Side-chain swaps in a minibinder against a Spiribacter adenylyltransferase

Target, a probable nicotinate-nucleotide adenylyltransferase from Spiribacter: MALLGGTFDPVHYGHLRPAVELLEALCLAEIRLVPGHVPPHRPQPRLDAPARAGLLDTAVAGIPGLVVDRCELDRPGPSYTVDTLEHLRRSLGDQRPLCFIMGWDAFRGLMRWHQWQRLAALAHLVVVTRGGDTQALAPALDEWMRARRVRDPAALRASPSGHVLFQAVSRLEISATGIRRCLALGYSAQGLMPDAVWHELALRGCYGYPQISRAITPGRLNPRHV

Starting minibinder, 86 residues: MSLVELLKTFMKTVKDSLKHREKMDGGQYKIKKSLEDYIFEIQRRDLSKEEKKKAKKEAEEGLKAAKKHGEEEIAALLEEMLKALD

Computed backbone of the complex, before any changes:
Amino acid sequence: MALLGGTFDPVHYGHLRPAVELLEALCLAEIRLVPGHVPPHRPQPRLDAPARAGLLDTAVAGIPGLVVDRCELDRPGPSYTVDTLEHLRRSLGDQRPLCFIMGWDAFRGLMRWHQWQRLAALAHLVVVTRGGDTQALAPALDEWMRARRVRDPAALRASPSGHVLFQAVSRLEISATGIRRCLALGYSAQGLMPDAVWHELALRGCYGYPQISRAITPGRLNPRHV
Amino acid sequence: MSLVELLKTFMKTVKDSLKHREKMDGGQYKIKKSLEDYIFEIQRRDLSKEEKKKAKKEAEEGLKAAKKHGEEEIAALLEEMLKALD
């Protein structure tokens, strides 16, 4: 089992496609998508936690092995990854393999995380990237990583925790930030997420998407090209 | 809440986080992403002279704090925000 954290504000194929690839590459039965709290005081309309989790359920409904875990949303206060992993270890036991999936930029900042050195005692770390070179890491993090790095995904199934694996996945040029900006400008997010998710966002006018305002340019093509 | 009121509250959070060196999972990344969102909204909206003046004050205070604490990437984003407010 693996965990994939994010705000999912909203969920899109940039989340889902890599998750499917990780199920296959790591031979996982399940990846849990773990929606977190969003930062307060954002300048744009946001989806609240129930709405983000509900869209995530819609997004994964047709994808075997992907499920939603609301554990971070159900906790008050700041959410630390070490607390999420400890919580899951209490329910899973000490013997089941557990993976925590994170991006390269997040991994480079790992030493700023709460109790960051304990994470490998609780789970394997799967760092998604291309190339897998870690030379840009701080010396202490590089040493810590090199003591734990494996190159074969099979090693993650042979023990409950303790390894670091660098895994290449497809990187789609799709981001929640880009989607929110497109919607605020009145452009469609069709094709960037599952159709059921897009239809719900469009129907509700989420992220400032105008349910009515197409007054300047009436097409799906960029209205500013004319 | 207006964009400027949101920015004021957000910048208080940024200054507090920089001063206390909060150990938050992904905290700097979240600050940078929020700053990018503010820059986008500032560029897109038609802010009044008064709104720009208030927003400039908040961005300048944040920039001073970011430089004091050696936060180069956050400082660069706040300089970009100031340019968008010209």

The site on the target had three main parts: a loop running from Pro39 through His41 and Arg42 to Gln44, a patch formed by Tyr80, Thr81, Arg112, Trp113 and His114, and a helix carrying Thr177, Arg180, Arg181, Ala184 and Leu185. The starting binder met them with its first two helices and the connecting loop. All structures and binding outcomes here were computed, and none was measured. Each variant was built on the current lead, initially the starting design, and compared with it.

D37N+Y38F was predicted to weaken binding greatly. In the binder's second helix, Asp37 had formed salt bridges with target Arg42, Arg180 and Arg181, while Tyr38 had hydrogen-bonded to the backbone of target His41 and rested against Pro43. The swaps roughly preserved shape but removed a charge and a hydroxyl. Either loss could have mattered, though the variant could not be placed reliably on the target.

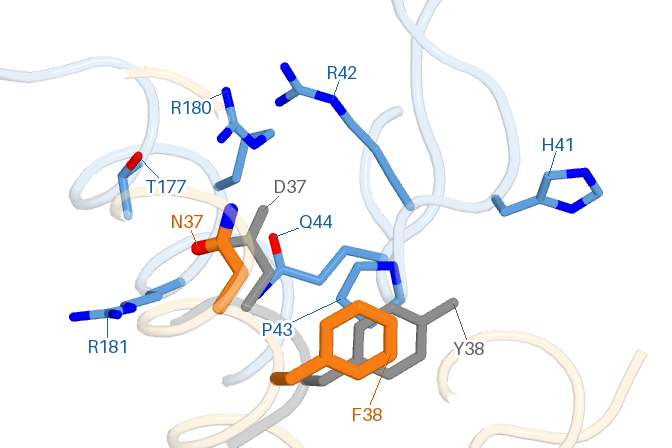
D37N+Y38F near target His41, Arg42, Arg180 and Arg181, with old side chains in gray, new ones in orange and target residues in blue. Dashes in these pictures mark polar contacts in a single prediction; the text goes by what most predictions agree on, which may be fewer bonds.

L6R+E36D+E41K was also expected to be a much weaker binder. Binder Leu6 had lain against target His41, Glu36 had made a backbone hydrogen bond with target Arg181, and Glu41 had contacted target Pro43 and Gln44. No dependable binding geometry emerged. Adding positive charge beside an arginine-rich surface was one plausible cause.

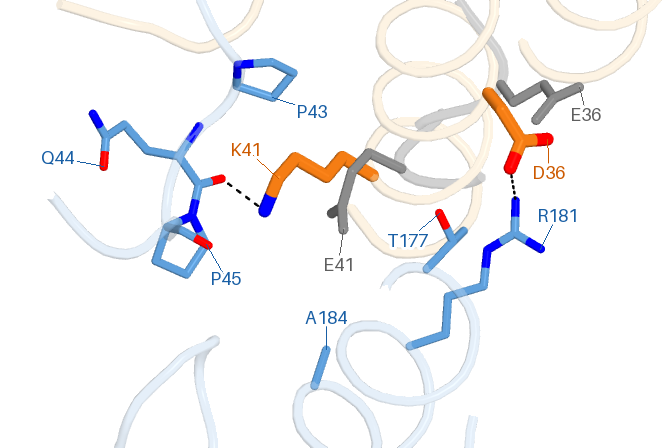
E41K and E36D with target Pro43, Gln44, Thr177 and Arg181.

With F10T+Y38R, the modelled interface deteriorated sharply. Binder Phe10 had only grazed target His41, whereas Tyr38 had engaged both His41 and Pro43 in that target loop. Trading the tyrosine ring for a flexible cation near target Arg42 may have been costly, but the variant's position was too uncertain to show new contacts.

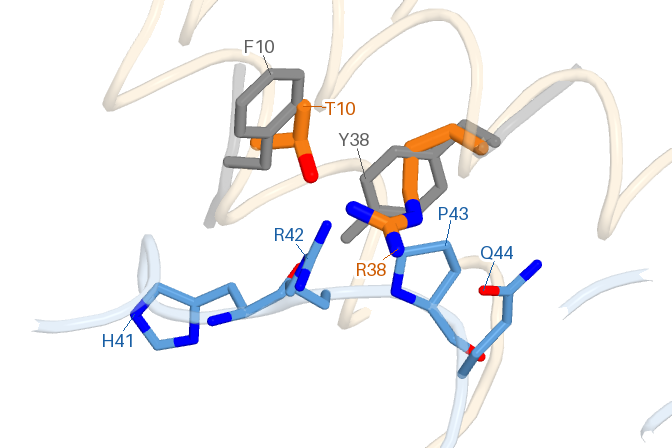
Y38R and F10T, laid onto the earlier design's pose, beside target His41, Arg42 and Pro43.

T9E made predicted binding much stronger. This first-helix position leaned on target His41 both before and after the swap. Elsewhere, binder His20 gained a hydrogen bond to target Arg112 and binder Lys23 reached target Pro78 and Ser79, while some contacts with target Arg181 and Leu185 disappeared. A longer, acidic side chain may have suited the basic surroundings, although the local contact did not explain so large a gain. This variant became the current lead.

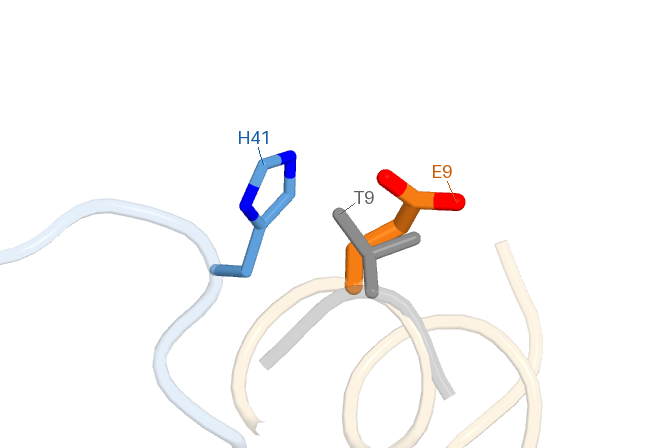
T9E beside target His41.

S17W+K33D was predicted to strengthen binding. Binder Lys33, in the second helix, had hardly reached target Thr177 and Arg180. Aspartate there hydrogen-bonded to Thr177 and formed salt bridges with target Arg42 and Arg180, replacing a like charge with a complementary one. In the first helix, Trp17 packed against target Arg112, where serine had made a backbone hydrogen bond. Their separate contributions were unknown, and both swaps were carried forward.

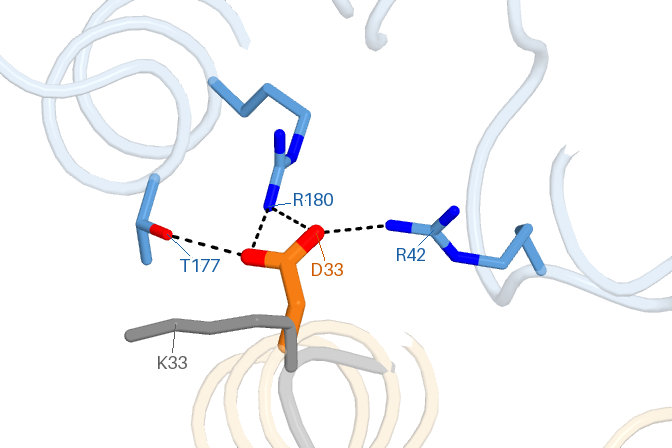
K33D with target Arg42, Thr177 and Arg180.

Predicted binding was weaker for R21E+D25L+R44L. Binder Glu21 removed a like-charge pairing with target Arg112, and Leu44 contacted target Arg214 and Ile216 in place of Ala184. In the binder's loop, Asp25 had hydrogen-bonded to the side chain of target Thr81 and the backbones of Thr81 and His114, whereas leucine offered only packing. Losing those bonds, along with a salt bridge from binder Glu73 to target Arg108, may have outweighed any relief of repulsion.

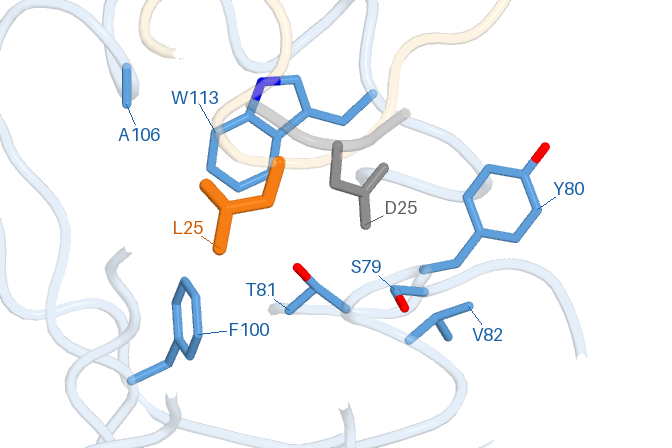
D25L among target Tyr80, Thr81, Phe100 and Trp113.

E9D+D33E+Y38R was predicted to be very harmful. Much looked unchanged: binder Asp9 still met target His41, and Arg38 reproduced the tyrosine's contacts with target His41 and Pro43. Binder Glu33 held on to target Thr177 and Arg180 but lacked the bridge to Arg42, and binder Leu3 and Lys30 also lost contacts. Side-chain length and shape perhaps mattered even where the partners stayed the same, but no single swap could be blamed.

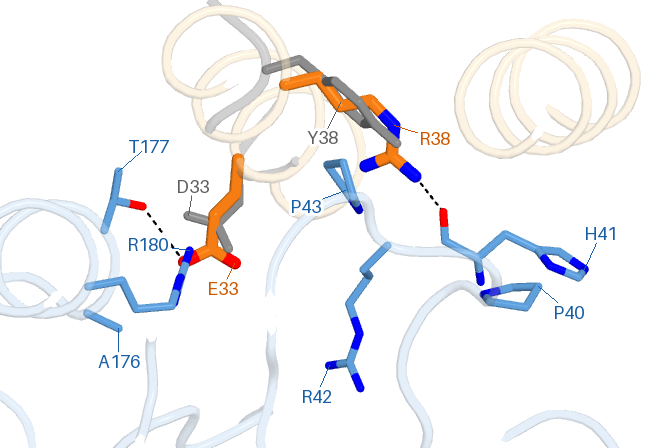
D33E and Y38R with target His41, Arg42, Pro43, Thr177 and Arg180.

The modelled interface deteriorated badly with D37P+F40W. Binder Trp40 spread over more of the target than phenylalanine had, adding Gln44 and Ala184 to Arg181 and Leu185. Binder Pro37, however, gave up the aspartate's salt bridges, which in this lead ran to target Arg42, Arg46 and Arg180. Proline also lacks the backbone hydrogen that a helix uses for bonding, so it may have distorted the second helix.

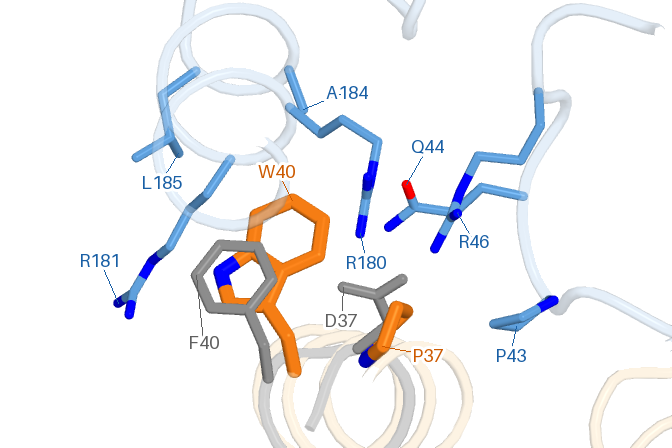
D37P+F40W with target Pro43, Arg46, Arg180, Arg181 and Leu185.

E22W+Q28R+Y29E was expected to be a stronger binder. The new side chains gave little clue why. Binder Trp22 merely brushed target Tyr80, where glutamate had rested on target His114. Binder Arg28 was as peripheral as the glutamine before it, and Glu29 sat close to the like-charged target Asp105. The benefit may have been indirect: binder Trp17 gained a backbone hydrogen bond with target Arg112, binder His20 settled against the same arginine, and binder Glu36 regained its backbone bond with target Arg181. Although contacts with target Arg42 were lost, all three swaps entered the current lead.

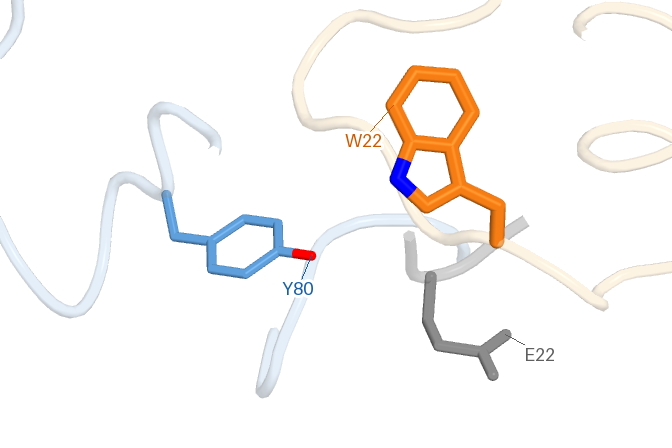
E22W near target Tyr80, with the old binder laid onto the new pose.

L18Y+D33H+F40L gave far weaker predicted binding. Binder His33 made no stable contact, forfeiting the aspartate's bonds to target Thr177 and Arg180. Binder Leu40 reached target Arg181 but no longer Ala184 or Leu185, and Tyr18 lost the leucine's faint contact with target Arg112. Binder Trp17 and His20 also let go of Arg112, so the cost was probably spread across the interface.

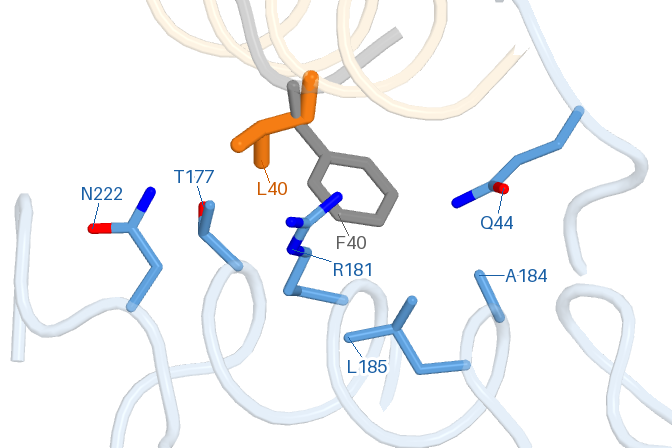
F40L facing target Arg181, Ala184 and Leu185.

E36P+F40H+R44P was predicted to weaken binding. Binder Pro36 still touched target Thr177 but lacked the glutamate's hydrogen bonds, and Pro44 lost a marginal contact with target Ala184. Binder His40, like leucine before it, retained only target Arg181. Poorer coverage of the nonpolar Ala184 and Leu185 on the target, or strain from two prolines in one helix, could have accounted for the result.

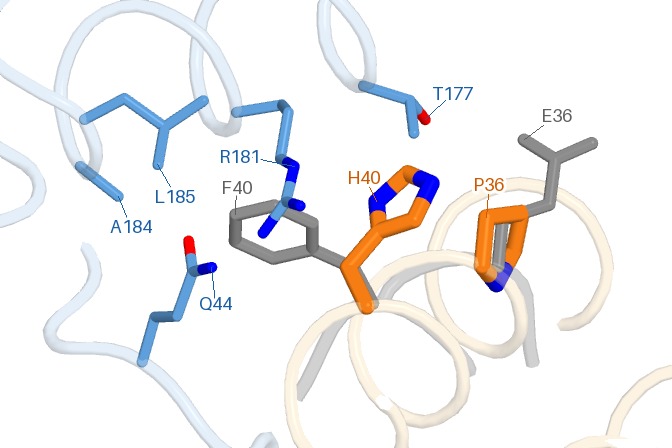
F40H and E36P with target Thr177, Arg181, Ala184 and Leu185.

G26W alone was predicted to be very harmful. The glycine in the binder's loop had scarcely contacted target Trp113. Tryptophan lay against target Pro39 instead, and binder Trp17 and His20 lost their hold on target Arg112. This suggested that the loop needed glycine's small size or backbone freedom to position the residues around it.

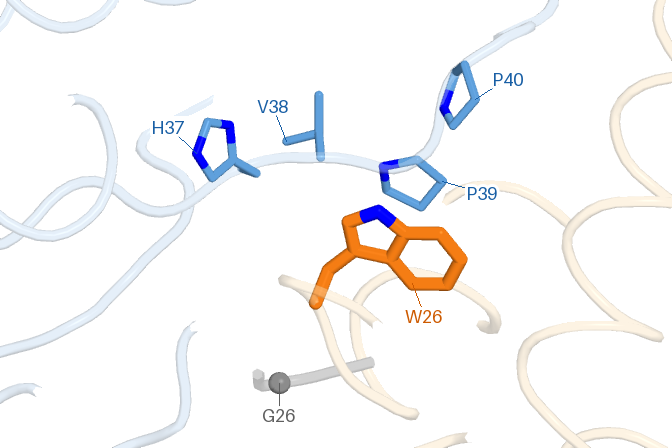
G26W near target His37, Val38, Pro39 and Pro40, with the old binder laid onto the new pose.

K23M+G26F was likewise expected to be a far weaker binder. Binder Lys23 had packed against target His114, while methionine only skimmed target Gly77, Pro78 and Tyr80. Binder Phe26 met target Val38 and Pro39, and the whole binder shifted, gaining first-helix contacts with that target loop as Trp17 and His20 came away from target Arg112. The resemblance to G26W pointed to bulk at position 26, although K23M could have contributed.

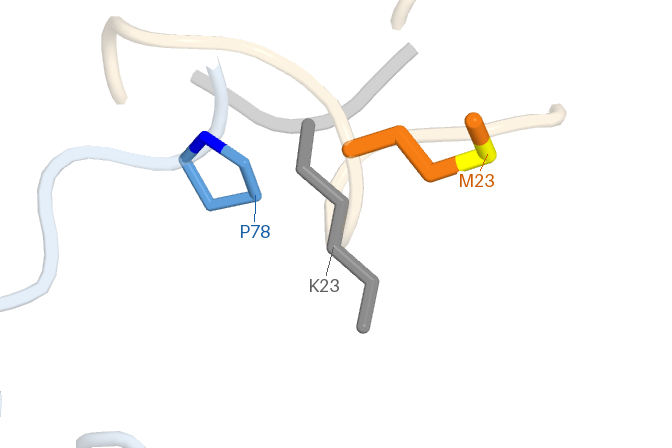
K23M near target Pro78, with the old binder laid onto the new pose.

With D25N+R28G, predicted binding was much weaker. Despite its similar size, binder Asn25 kept none of the aspartate's hydrogen bonds and made only glancing contact with target Thr81 and Trp113. Binder Gly28 lost the arginine's light contacts and may have loosened the second helix. Target Arg112 again parted from binder Trp17 and His20.

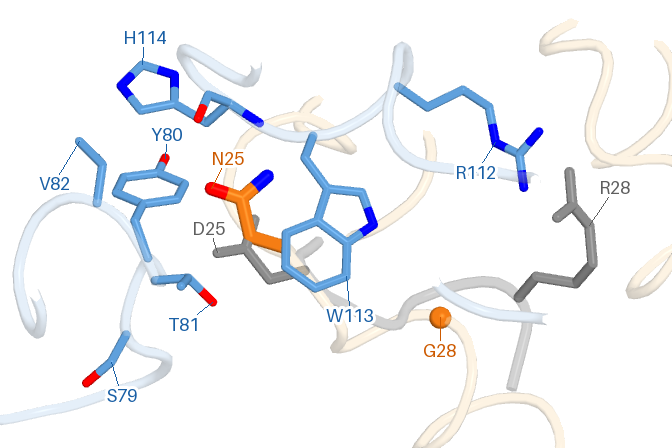
D25N+R28G with target Tyr80, Thr81, Arg112, Trp113 and His114.

D25L on its own made the modelled interface deteriorate severely. Leucine packed against target Thr81 and Trp113, but its side chain could not hydrogen-bond to Thr81 or His114. Binder Trp17 and His20 lost target Arg112, and a restored salt bridge from binder Asp37 to target Arg42 did not compensate. This swap isolated position 25 and suggested that its carboxylate anchored the loop in a way that hydrophobic contact could not.

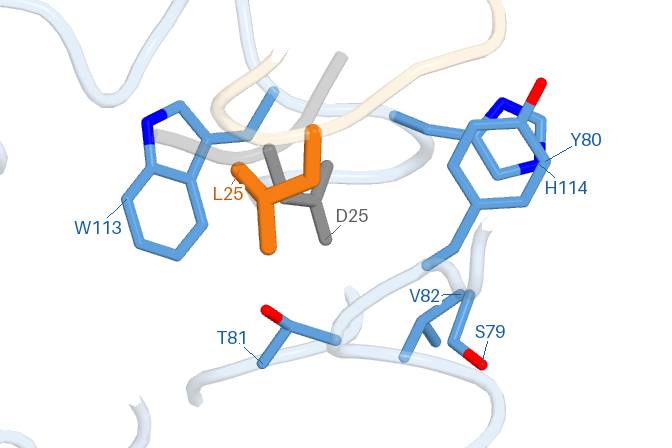
D25L with target Tyr80, Thr81, Trp113 and His114.

F10V+D25S+E36Q was predicted to weaken binding greatly. Binder Ser25 kept a hydrogen bond to target Thr81 and contact with Trp113, but not the aspartate's bonds to the target backbone. Binder Gln36 lost the hydrogen bonds to target Thr177 and Arg181, while position 10 stayed at the fringe. Once more, binder Trp17 and His20 left target Arg112. The result fitted a need for aspartate at position 25, without separating it from the other swaps.

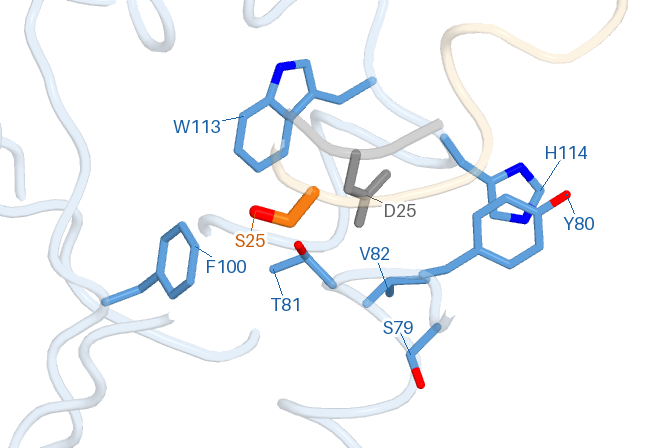
D25S among target Tyr80, Thr81, Trp113 and His114.

The best design overall carried T9E+S17W+E22W+Q28R+Y29E+K33D. Its interface was modelled with confidence, and it was expected to be a much stronger binder than the start.

Final sequence: MSLVELLKEFMKTVKDWLKHRWKMDGGREKIKDSLEDYIFEIQRRDLSKEEKKKAKKEAEEGLKAAKKHGEEEIAALLEEMLKALD

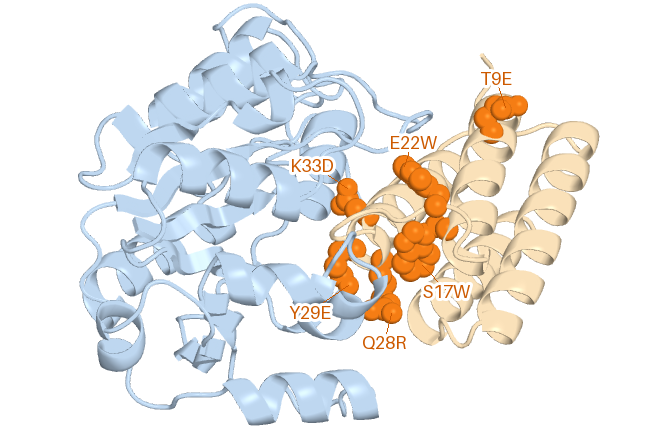
The whole final complex, with the target in pale blue, the binder in pale orange and side chains that differ from the start as orange spheres.

Taken together, the predictions favored a binder that offered acidic side chains to this basic site. Single swaps gave the clearest evidence: glutamate at binder position 9 beside target His41, and aspartate at 25 bonded to target Thr81 and His114, with glycine next to it at 26. Combined swaps supported, less directly, aspartates at binder positions 33 and 37 facing target Arg180, and glutamate at 36 by target Thr177. They also favored aromatic residues on the binder, with Tyr38 on target His41 and Pro43, Phe40 across target Arg181, Ala184 and Leu185, and Trp17 with His20 against target Arg112. The predictions disfavored neutral replacements for those aspartates, bulky rings at position 26, prolines in the second helix, and new packing gained at the expense of the contacts with target Arg112.